Designing a nanobody against a DUF5678 domain-containing protein

The starting design is a nanobody of 116 residues, set against a DUF5678 domain-containing protein from a Clostridia bacterium. All structures and binding outcomes here come from a prediction model, not from measurement.

Target sequence: MAWVTTEFEGGGKVMAVELTAVQKARKVQFANRRWFDDHLDELIAKYPGQVIAVHGDNVVAISSSNALRPEVQYREVVEQVQGKYDLDEVMITMVNREPVWNVWFPKKAE

Starting nanobody: EVQLVESGGGLVQAGGSLRLSCAASGSISNIVIMGWYRQAPGKQRVVVASILSDGSTSYSNSVKGRFTISRDNAKNTVYLQMNSLKPEDTAVYYCWLLRMYGGLYWGQGTQVTVSS

Co-folded model of the target and the binder:
Amino acid sequence: MAWVTTEFEGGGKVMAVELTAVQKARKVQFANRRWFDDHLDELIAKYPGQVIAVHGDNVVAISSSNALRPEVQYREVVEQVQGKYDLDEVMITMVNREPVWNVWFPKKAE
Amino acid sequence: EVQLVESGGGLVQAGGSLRLSCAASGSISNIVIMGWYRQAPGKQRVVVASILSDGSTSYSNSVKGRFTISRDNAKNTVYLQMNSLKPEDTAVYYCWLLRMYGGLYWGQGTQVTVSS
């Protein structure tokens, strides 16, 4: 059952929200992440330190080189997938086992 | 846990200008790219512009020369200056960001309507 019924404003009208755009995207992303995690050893061997996009149990985009700065690699992959997928349907991630500490701290406003 | 707050949309005559803003807050470490999507009625969302954390930019061909993306790193805010607006620019504009390992986030969108 993919439907959620909620009460919205407007005097108690019940609208079945088509869960379905947000919840479908979340299900797709969960499946993408699970596939990535299940195949991580293979992916590290094939694409060490590169950025990939995962959709439908496949790698559907890959950055051109792990020698590029991460931001550039991510932009390359976004450019490869736009127009073919909504970005919320693909998992875009760097391929490694541990988080890379890329610290971007906002400066204090005062 | 990431919040994106968009503003600046509205109704404008063709040839006019608007400036969109999007402030990011919450768990915003490791942002690699921020940008703007737009979605016209009945169409897919398309990337309009993006900006990397080092300030370098990319634009769709349909907006090059008319739109300028910029960011204020101290405020984690991205802007879209839209000049020489055309009716085909009418869309909901979404701010988005991508974290290195955490995935994509976007806001609720802001309507831009360009009348002829």
């Amino acid at each position: 059952m993919a439907w959620v019924t909620t009460e919205f404003e407007g005097g108690g009208k019940v609208m079945a929200v088509e869960l379905t755009a947000v919840q479908k995207a979340r299900k797709v992303q969960f499946a993408n992440r699970r596939w990535f995690d299940d195949h991580l050893d293979e992916l590290i061997a094939k694409y060490p330190g590169q950025v990939i996009a995962v959709h439908g149990d496949n790698v559907v985009a890959i950055s051109s080189s792990n020698a590029l700065r991460p931001e550039v690699q991510y932009r390359e992959v976004v450019e490869q997938v736009q127009g073919k997928y909504d970005l919320d349907e693909v998992m875009i991630t760097m391929v490694n086992r541990e988080p890379v500490w890329n610290v971007w701290f906002p400066k204090k406003a005062e | 846990e990431v919040q994106l707050v968009e503003s600046g949309g509205g109704l404008v005559q063709a040839g006019g200008s608007l400036r969109l803003s999007c402030a990011a807050s919450g768990s915003i470490s490791n942002i690699v790219i921020m940008g703007w999507y737009r979605q016209a009625p009945g169409k897919q969302r398309v990337v309009v512009a993006s900006i990397l954390s080092d300030g370098s930019t990319s634009y769709s061909n349909s907006v090059k020369g008319r739109f300028t993306i910029s960011r204020d790193n101290a405020k984690n805010t991205v802007y879209l200056q839209m000049n020489s607006l055309k009716p085909e620019d009418t869309a909901v504009y979404y701010c988005w960001l991508l974290r290195m390992y955490g995935g994509l986030y976007w806001g609720q969108g802001t309507q831009v309507t360009v009348s002829s």

Residues are numbered sequentially along each chain, not by an antibody scheme. The nanobody's CDR1 and CDR2 lie on the target helix carrying Glu71, Tyr74 and Arg75. Its CDR3 reaches the target's strand residues Ile92 and Met94, and joins the framework around the target's Leu87 and Asp88. Every substitution is in the nanobody, and each mutant is compared with the parent sequence, the best design so far.

1. Problem: What does I33E+Y101E do in CDR1 and CDR3? Solution: Computed binding goes down sharply. In the parent, Ile33 rests on the target's Arg75, while Tyr101 lies against its Met94, Asn96 and Pro99 and hydrogen-bonds to Asn96. The mutant has no reliable placement. Charge may suit these packing sites poorly, but the two effects cannot be separated.

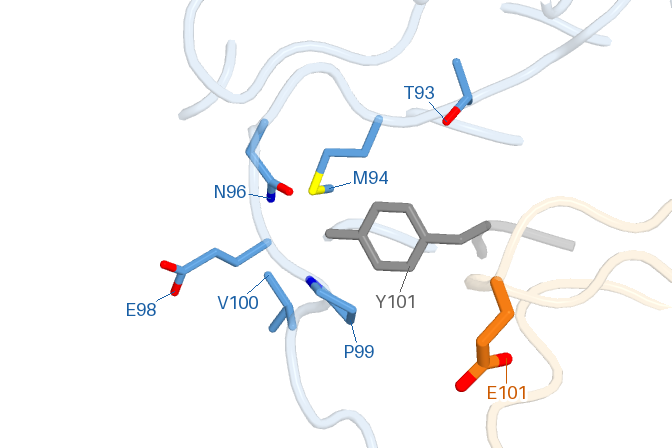
Y101E laid onto the parent's pose near Met94, Asn96 and Pro99, with the old side chain gray, the new one orange and target residues blue. Each close-up shows one of several predicted models, with close polar atoms joined by dashes; some don't hold up in repeat predictions, and the text doesn't count them.

2. Problem: How does D54Q+Y101F, in CDR2 and CDR3, fare? Solution: The pair is predicted to be deleterious. Gln54 lacks the charge behind Asp54's salt bridge to the target's Arg69, and Phe101 lacks tyrosine's hydroxyl. Either loss could explain why the pose becomes uncertain.

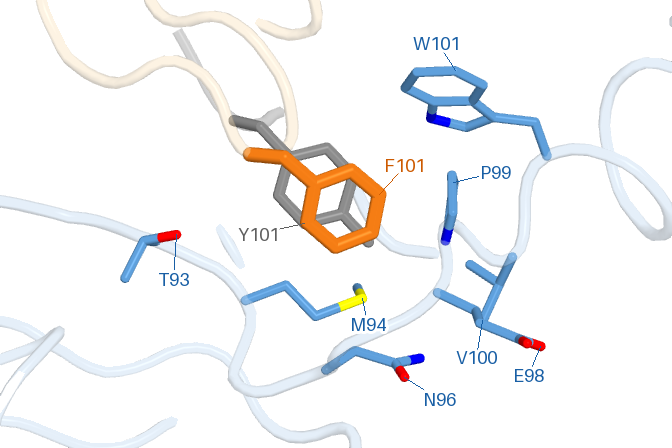
Y101F beside the target's Met94, Asn96 and Pro99.

3. Problem: What happens with L104P in CDR3? Solution: Computed binding goes down. Leu104 sits against the target's Leu87 and Asp88, whereas the mutant cannot be placed with confidence. Proline is shorter and constrains the backbone, so it may disturb both the packing and the loop.

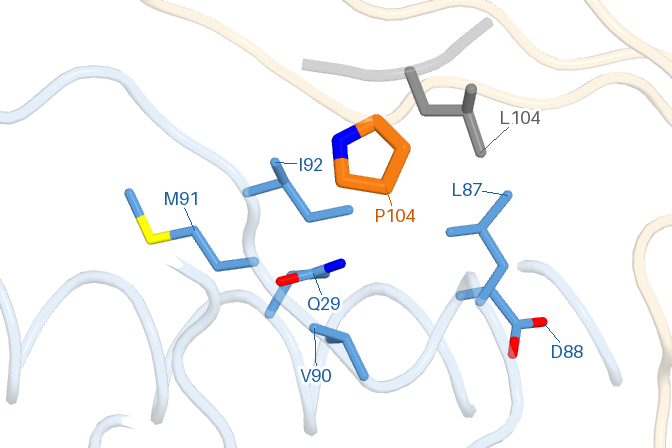
L104P near the target's Leu87 and Asp88.

4. Problem: What is the effect of L52H in CDR2? Solution: It is predicted to be strongly deleterious. Leu52 nestles against Glu71, Val72 and Arg75 on the target helix, and histidine yields no dependable pose. A flat, polar ring probably fits this largely aliphatic surface less well.

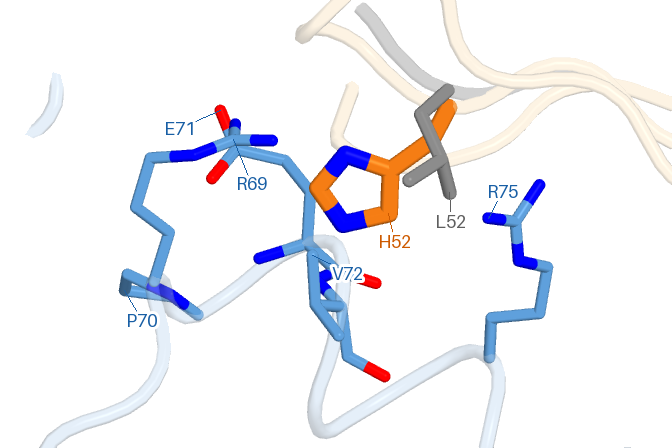
L52H laid onto the parent's pose by the target's Glu71, Val72 and Arg75.

5. Problem: What does G102A+G103L do in CDR3? Solution: Computed binding goes up, and this mutant becomes the parent sequence. Neither glycine has a steady contact. Now Leu103 packs against the target's Gln29, Phe30 and Met91, and Ala102 grazes its Ile92. The pose shifts, and a backbone hydrogen bond with the target's Tyr74 passes from Met100 to Tyr101. Added hydrophobic contact and a stiffer loop may both help, though neither substitution is tested alone.

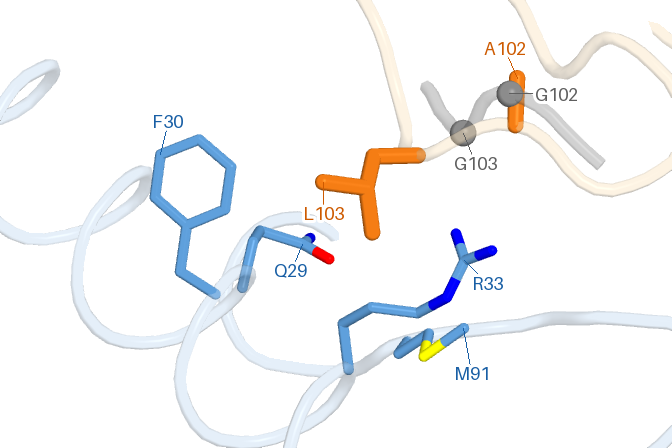
G102A+G103L with the target's Gln29, Phe30, Arg33 and Met91.

6. Problem: How does I33N+L104V, in CDR1 and CDR3, compare? Solution: A steep fall in computed binding follows, with no trustworthy pose. Asparagine puts a polar group where Ile33 meets the target's Arg75, and valine shortens the side chain that reaches its Leu87 and Asp88. Either could loosen the packing.

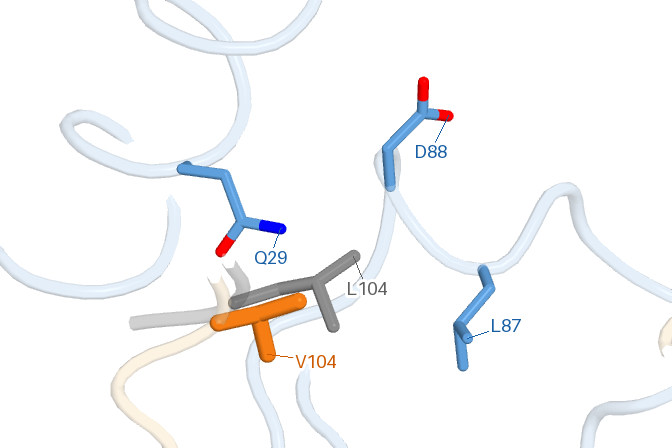
L104V laid onto the parent's pose near the target's Gln29, Leu87 and Asp88.

7. Problem: What comes of M100F in CDR3? Solution: The substitution is predicted to be highly deleterious. Met100 fits against the target's Pro70 and Tyr74, but the mutant's position is unresolved. Phenylalanine is also hydrophobic, so the likely difficulty is a rigid ring replacing a flexible chain.

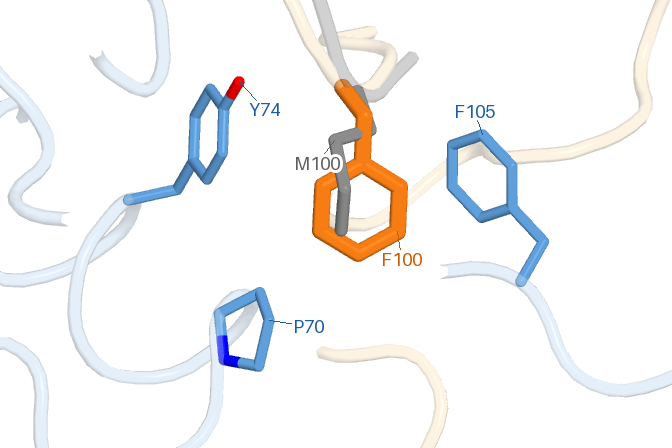
M100F laid onto the parent's pose by the target's Pro70 and Tyr74.

8. Problem: And L98I, also in CDR3? Solution: It is predicted to be beneficial and is carried forward. Leu98 touches the target's Ile92, and Ile98 keeps that contact while adding the target's Tyr74. Branching closer to the backbone seems to suit the space between helix and strand.

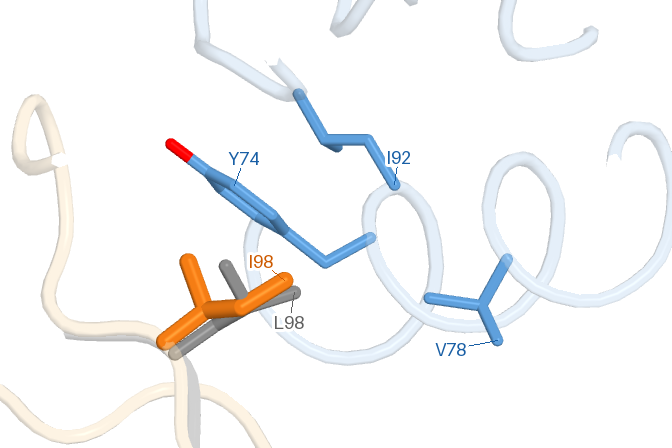
L98I among the target's Tyr74, Val78 and Ile92.

9. Problem: What does W96N do at the base of CDR3? Solution: Computed binding drops a long way. Trp96 covers the target's Val78 and Leu87, and without it the model finds no convincing arrangement. Small, polar asparagine probably leaves this hydrophobic patch unfilled.

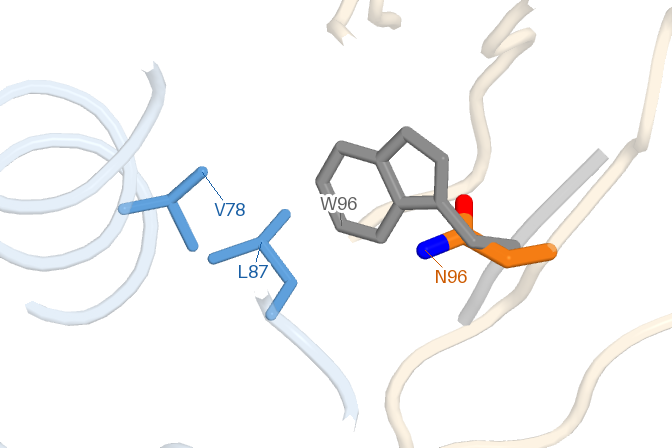
W96N facing the target's Val78 and Leu87.

10. Problem: How does N30V fare in CDR1? Solution: The prediction is strongly deleterious. Asn30 has no lasting contact with the target, yet the mutant loses its defined pose. The contacts do not explain this.

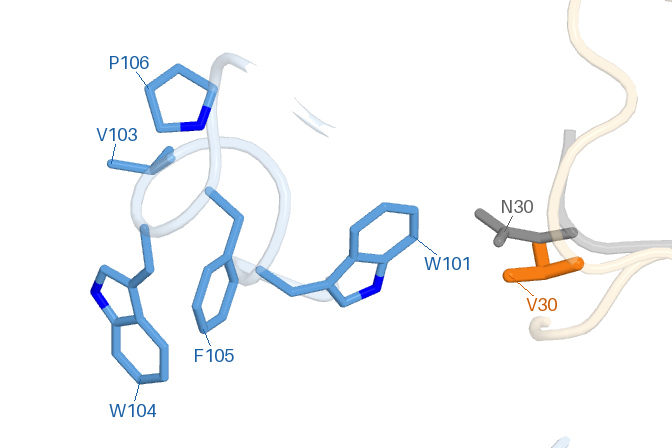
N30V near the target's Val103, Trp104 and Phe105.

11. Problem: What is the effect of Y101L in CDR3? Solution: Computed binding goes down greatly. In this parent, Tyr101 lies on the target's Met94, Asn96 and Glu98, with backbone hydrogen bonds linking it to the target's Arg33 and Tyr74. Leucine gives no settled pose, suggesting that hydrophobicity cannot replace tyrosine's broad ring and hydroxyl.

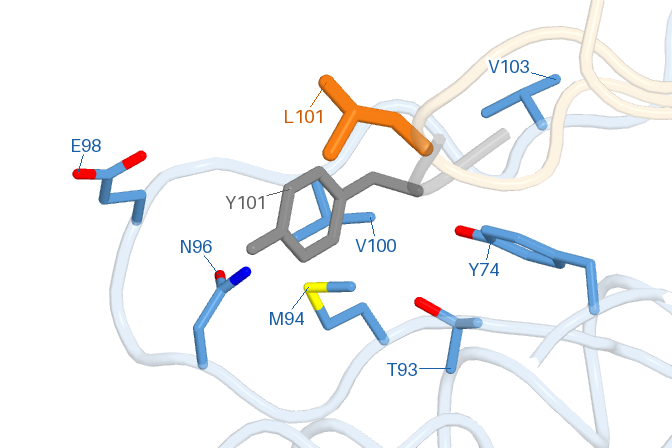
Y101L beside the target's Tyr74, Met94, Asn96 and Glu98.

12. Problem: What happens with S50K in CDR2? Solution: It is predicted to be very deleterious. Ser50 only brushes the target's Arg75, and the lysine mutant has no reliable placement. A long, positive side chain may crowd the interface and repel that arginine.

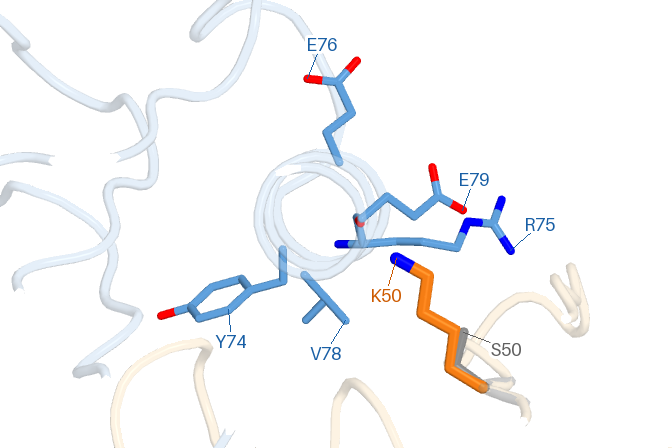
S50K laid onto the parent's pose near the target's Arg75, Val78 and Glu79.

13. Problem: How does M100W compare in CDR3? Solution: Computed binding falls steeply. Met100 rests on the target's Pro70 in this parent, while tryptophan leaves the pose in doubt. Together with M100F, this suggests that the site prefers a slender chain to an aromatic ring.

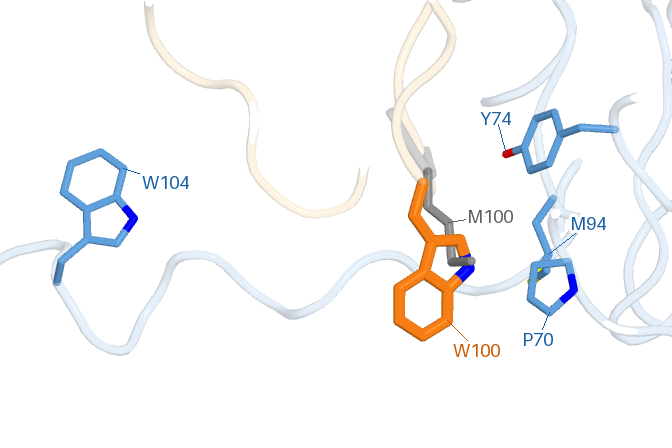
M100W by the target's Pro70, Tyr74 and Met94.

14. Problem: What about N30I in CDR1? Solution: This substitution is predicted to be severely deleterious, with no dependable pose. Again, Asn30 has no steady target contact to lose. Valine and isoleucine are both hydrophobic and branched near the backbone, so perhaps both distort the loop.

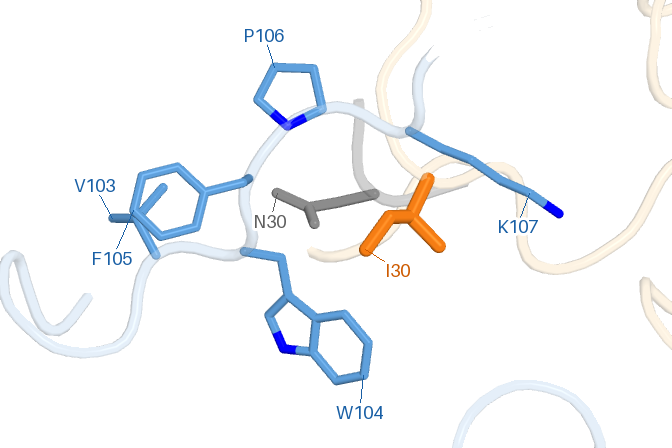
N30I near the target's Trp104, Phe105 and Pro106.

15. Problem: What does L104K do in CDR3? Solution: Computed binding goes down sharply. Like leucine, Lys104 touches the target's Leu87, and it trades packing on the target's Asp88 for a salt bridge. The nanobody's Tyr37 gains a hydrogen bond to Asp88, but its Trp96 loses contact with Leu87. The new polar bonds apparently fail to make up for disturbed hydrophobic packing.

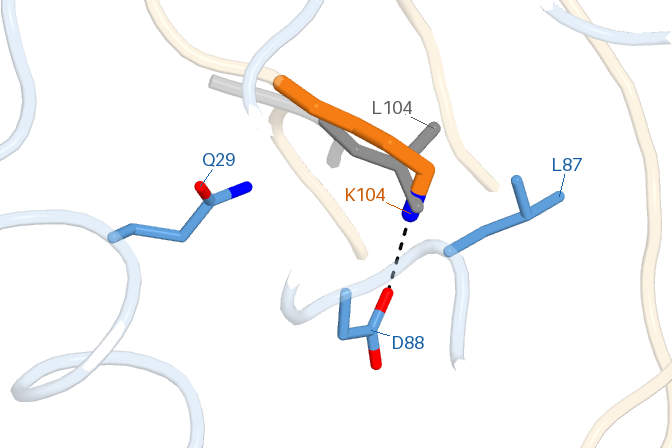
L104K with the target's Gln29, Leu87 and Asp88.

16. Problem: How does V32I+S53I, in CDR1 and CDR2, fare? Solution: The pair is predicted to be strongly deleterious, and the pose is uncertain. Val32 sits against the target's Glu71 and Tyr74, and Ser53 hydrogen-bonds to Glu71. Extra bulk at either position or the missing hydroxyl could be responsible.

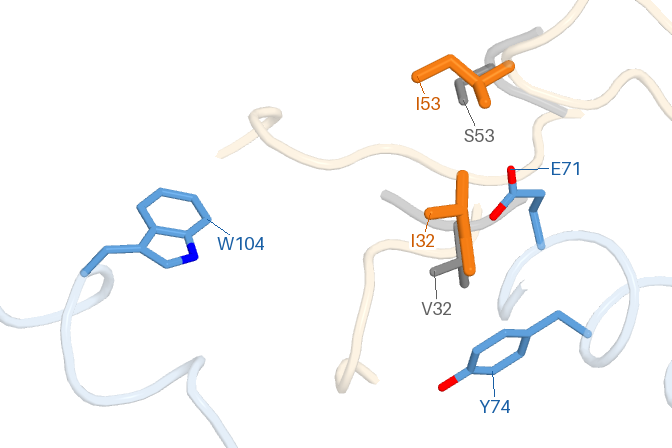
V32I+S53I near the target's Glu71 and Tyr74.

17. Problem: What comes of I28L in CDR1? Solution: Computed binding goes up, and the substitution is kept. Neither isoleucine nor leucine steadily touches the target. Elsewhere, Tyr37 gains a hydrogen bond to the target's Asp88, and Met100 regains contact with its Tyr74. The effect is presumably indirect, perhaps through the shape of CDR1.

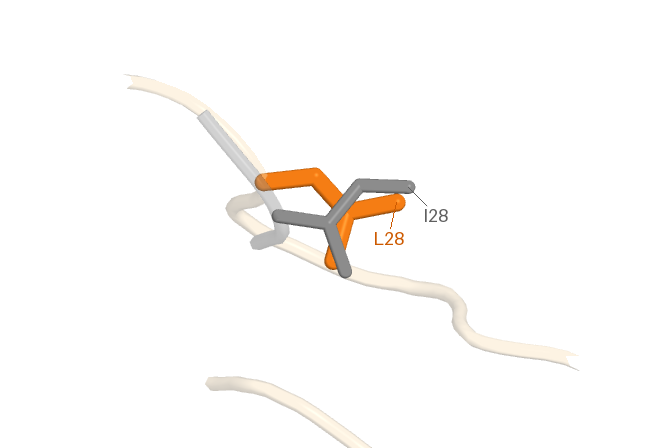
I28L, with no target residue close enough to be drawn.

The best design carries I28L+L98I+G102A+G103L. Its predicted binding is far better than the starting design's, and its interface is modelled with confidence.

Final nanobody: EVQLVESGGGLVQAGGSLRLSCAASGSLSNIVIMGWYRQAPGKQRVVVASILSDGSTSYSNSVKGRFTISRDNAKNTVYLQMNSLKPEDTAVYYCWLIRMYALLYWGQGTQVTVSS

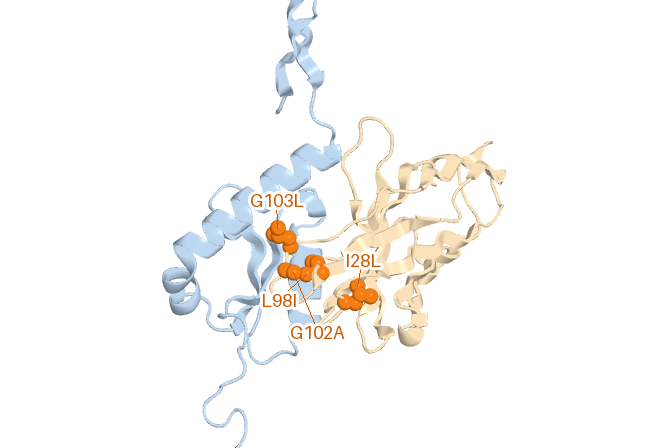
The final complex, with the target pale blue, the nanobody pale orange and the side chains that differ from the start as orange spheres.

For this target, the predictions favor a well-fitted, mostly hydrophobic CDR3. Trp96 and Leu104 cover the region around the target's Leu87, and Ile98 spans its Tyr74 and Ile92. Flexible Met100 meets the target's Pro70, and aromatic Tyr101 lies along its Met94. Leu103, introduced together with Ala102, reaches the target's Phe30 and Met91.

On the target's Glu71 to Arg75 helix, the favored design keeps aliphatic Val32, Ile33 and Leu52, with a small serine at 50. Polar contacts surround this core, though they are not tested individually. The nanobody's Ser53, Asp54, Ser56 and Ser58 pair with the target's Glu71, Arg69, Arg75 and Glu79 respectively, and framework Arg45 forms salt bridges with its Asp86 and Asp88.

Away from direct contact, the predictions favor leucine at nanobody position 28 and asparagine over valine or isoleucine at 30. They argue against aromatic rings at 100, leucine at 101, proline at 104, lysine at 50, and polar or charged replacements at 52, 96 and 104, even one that adds a salt bridge.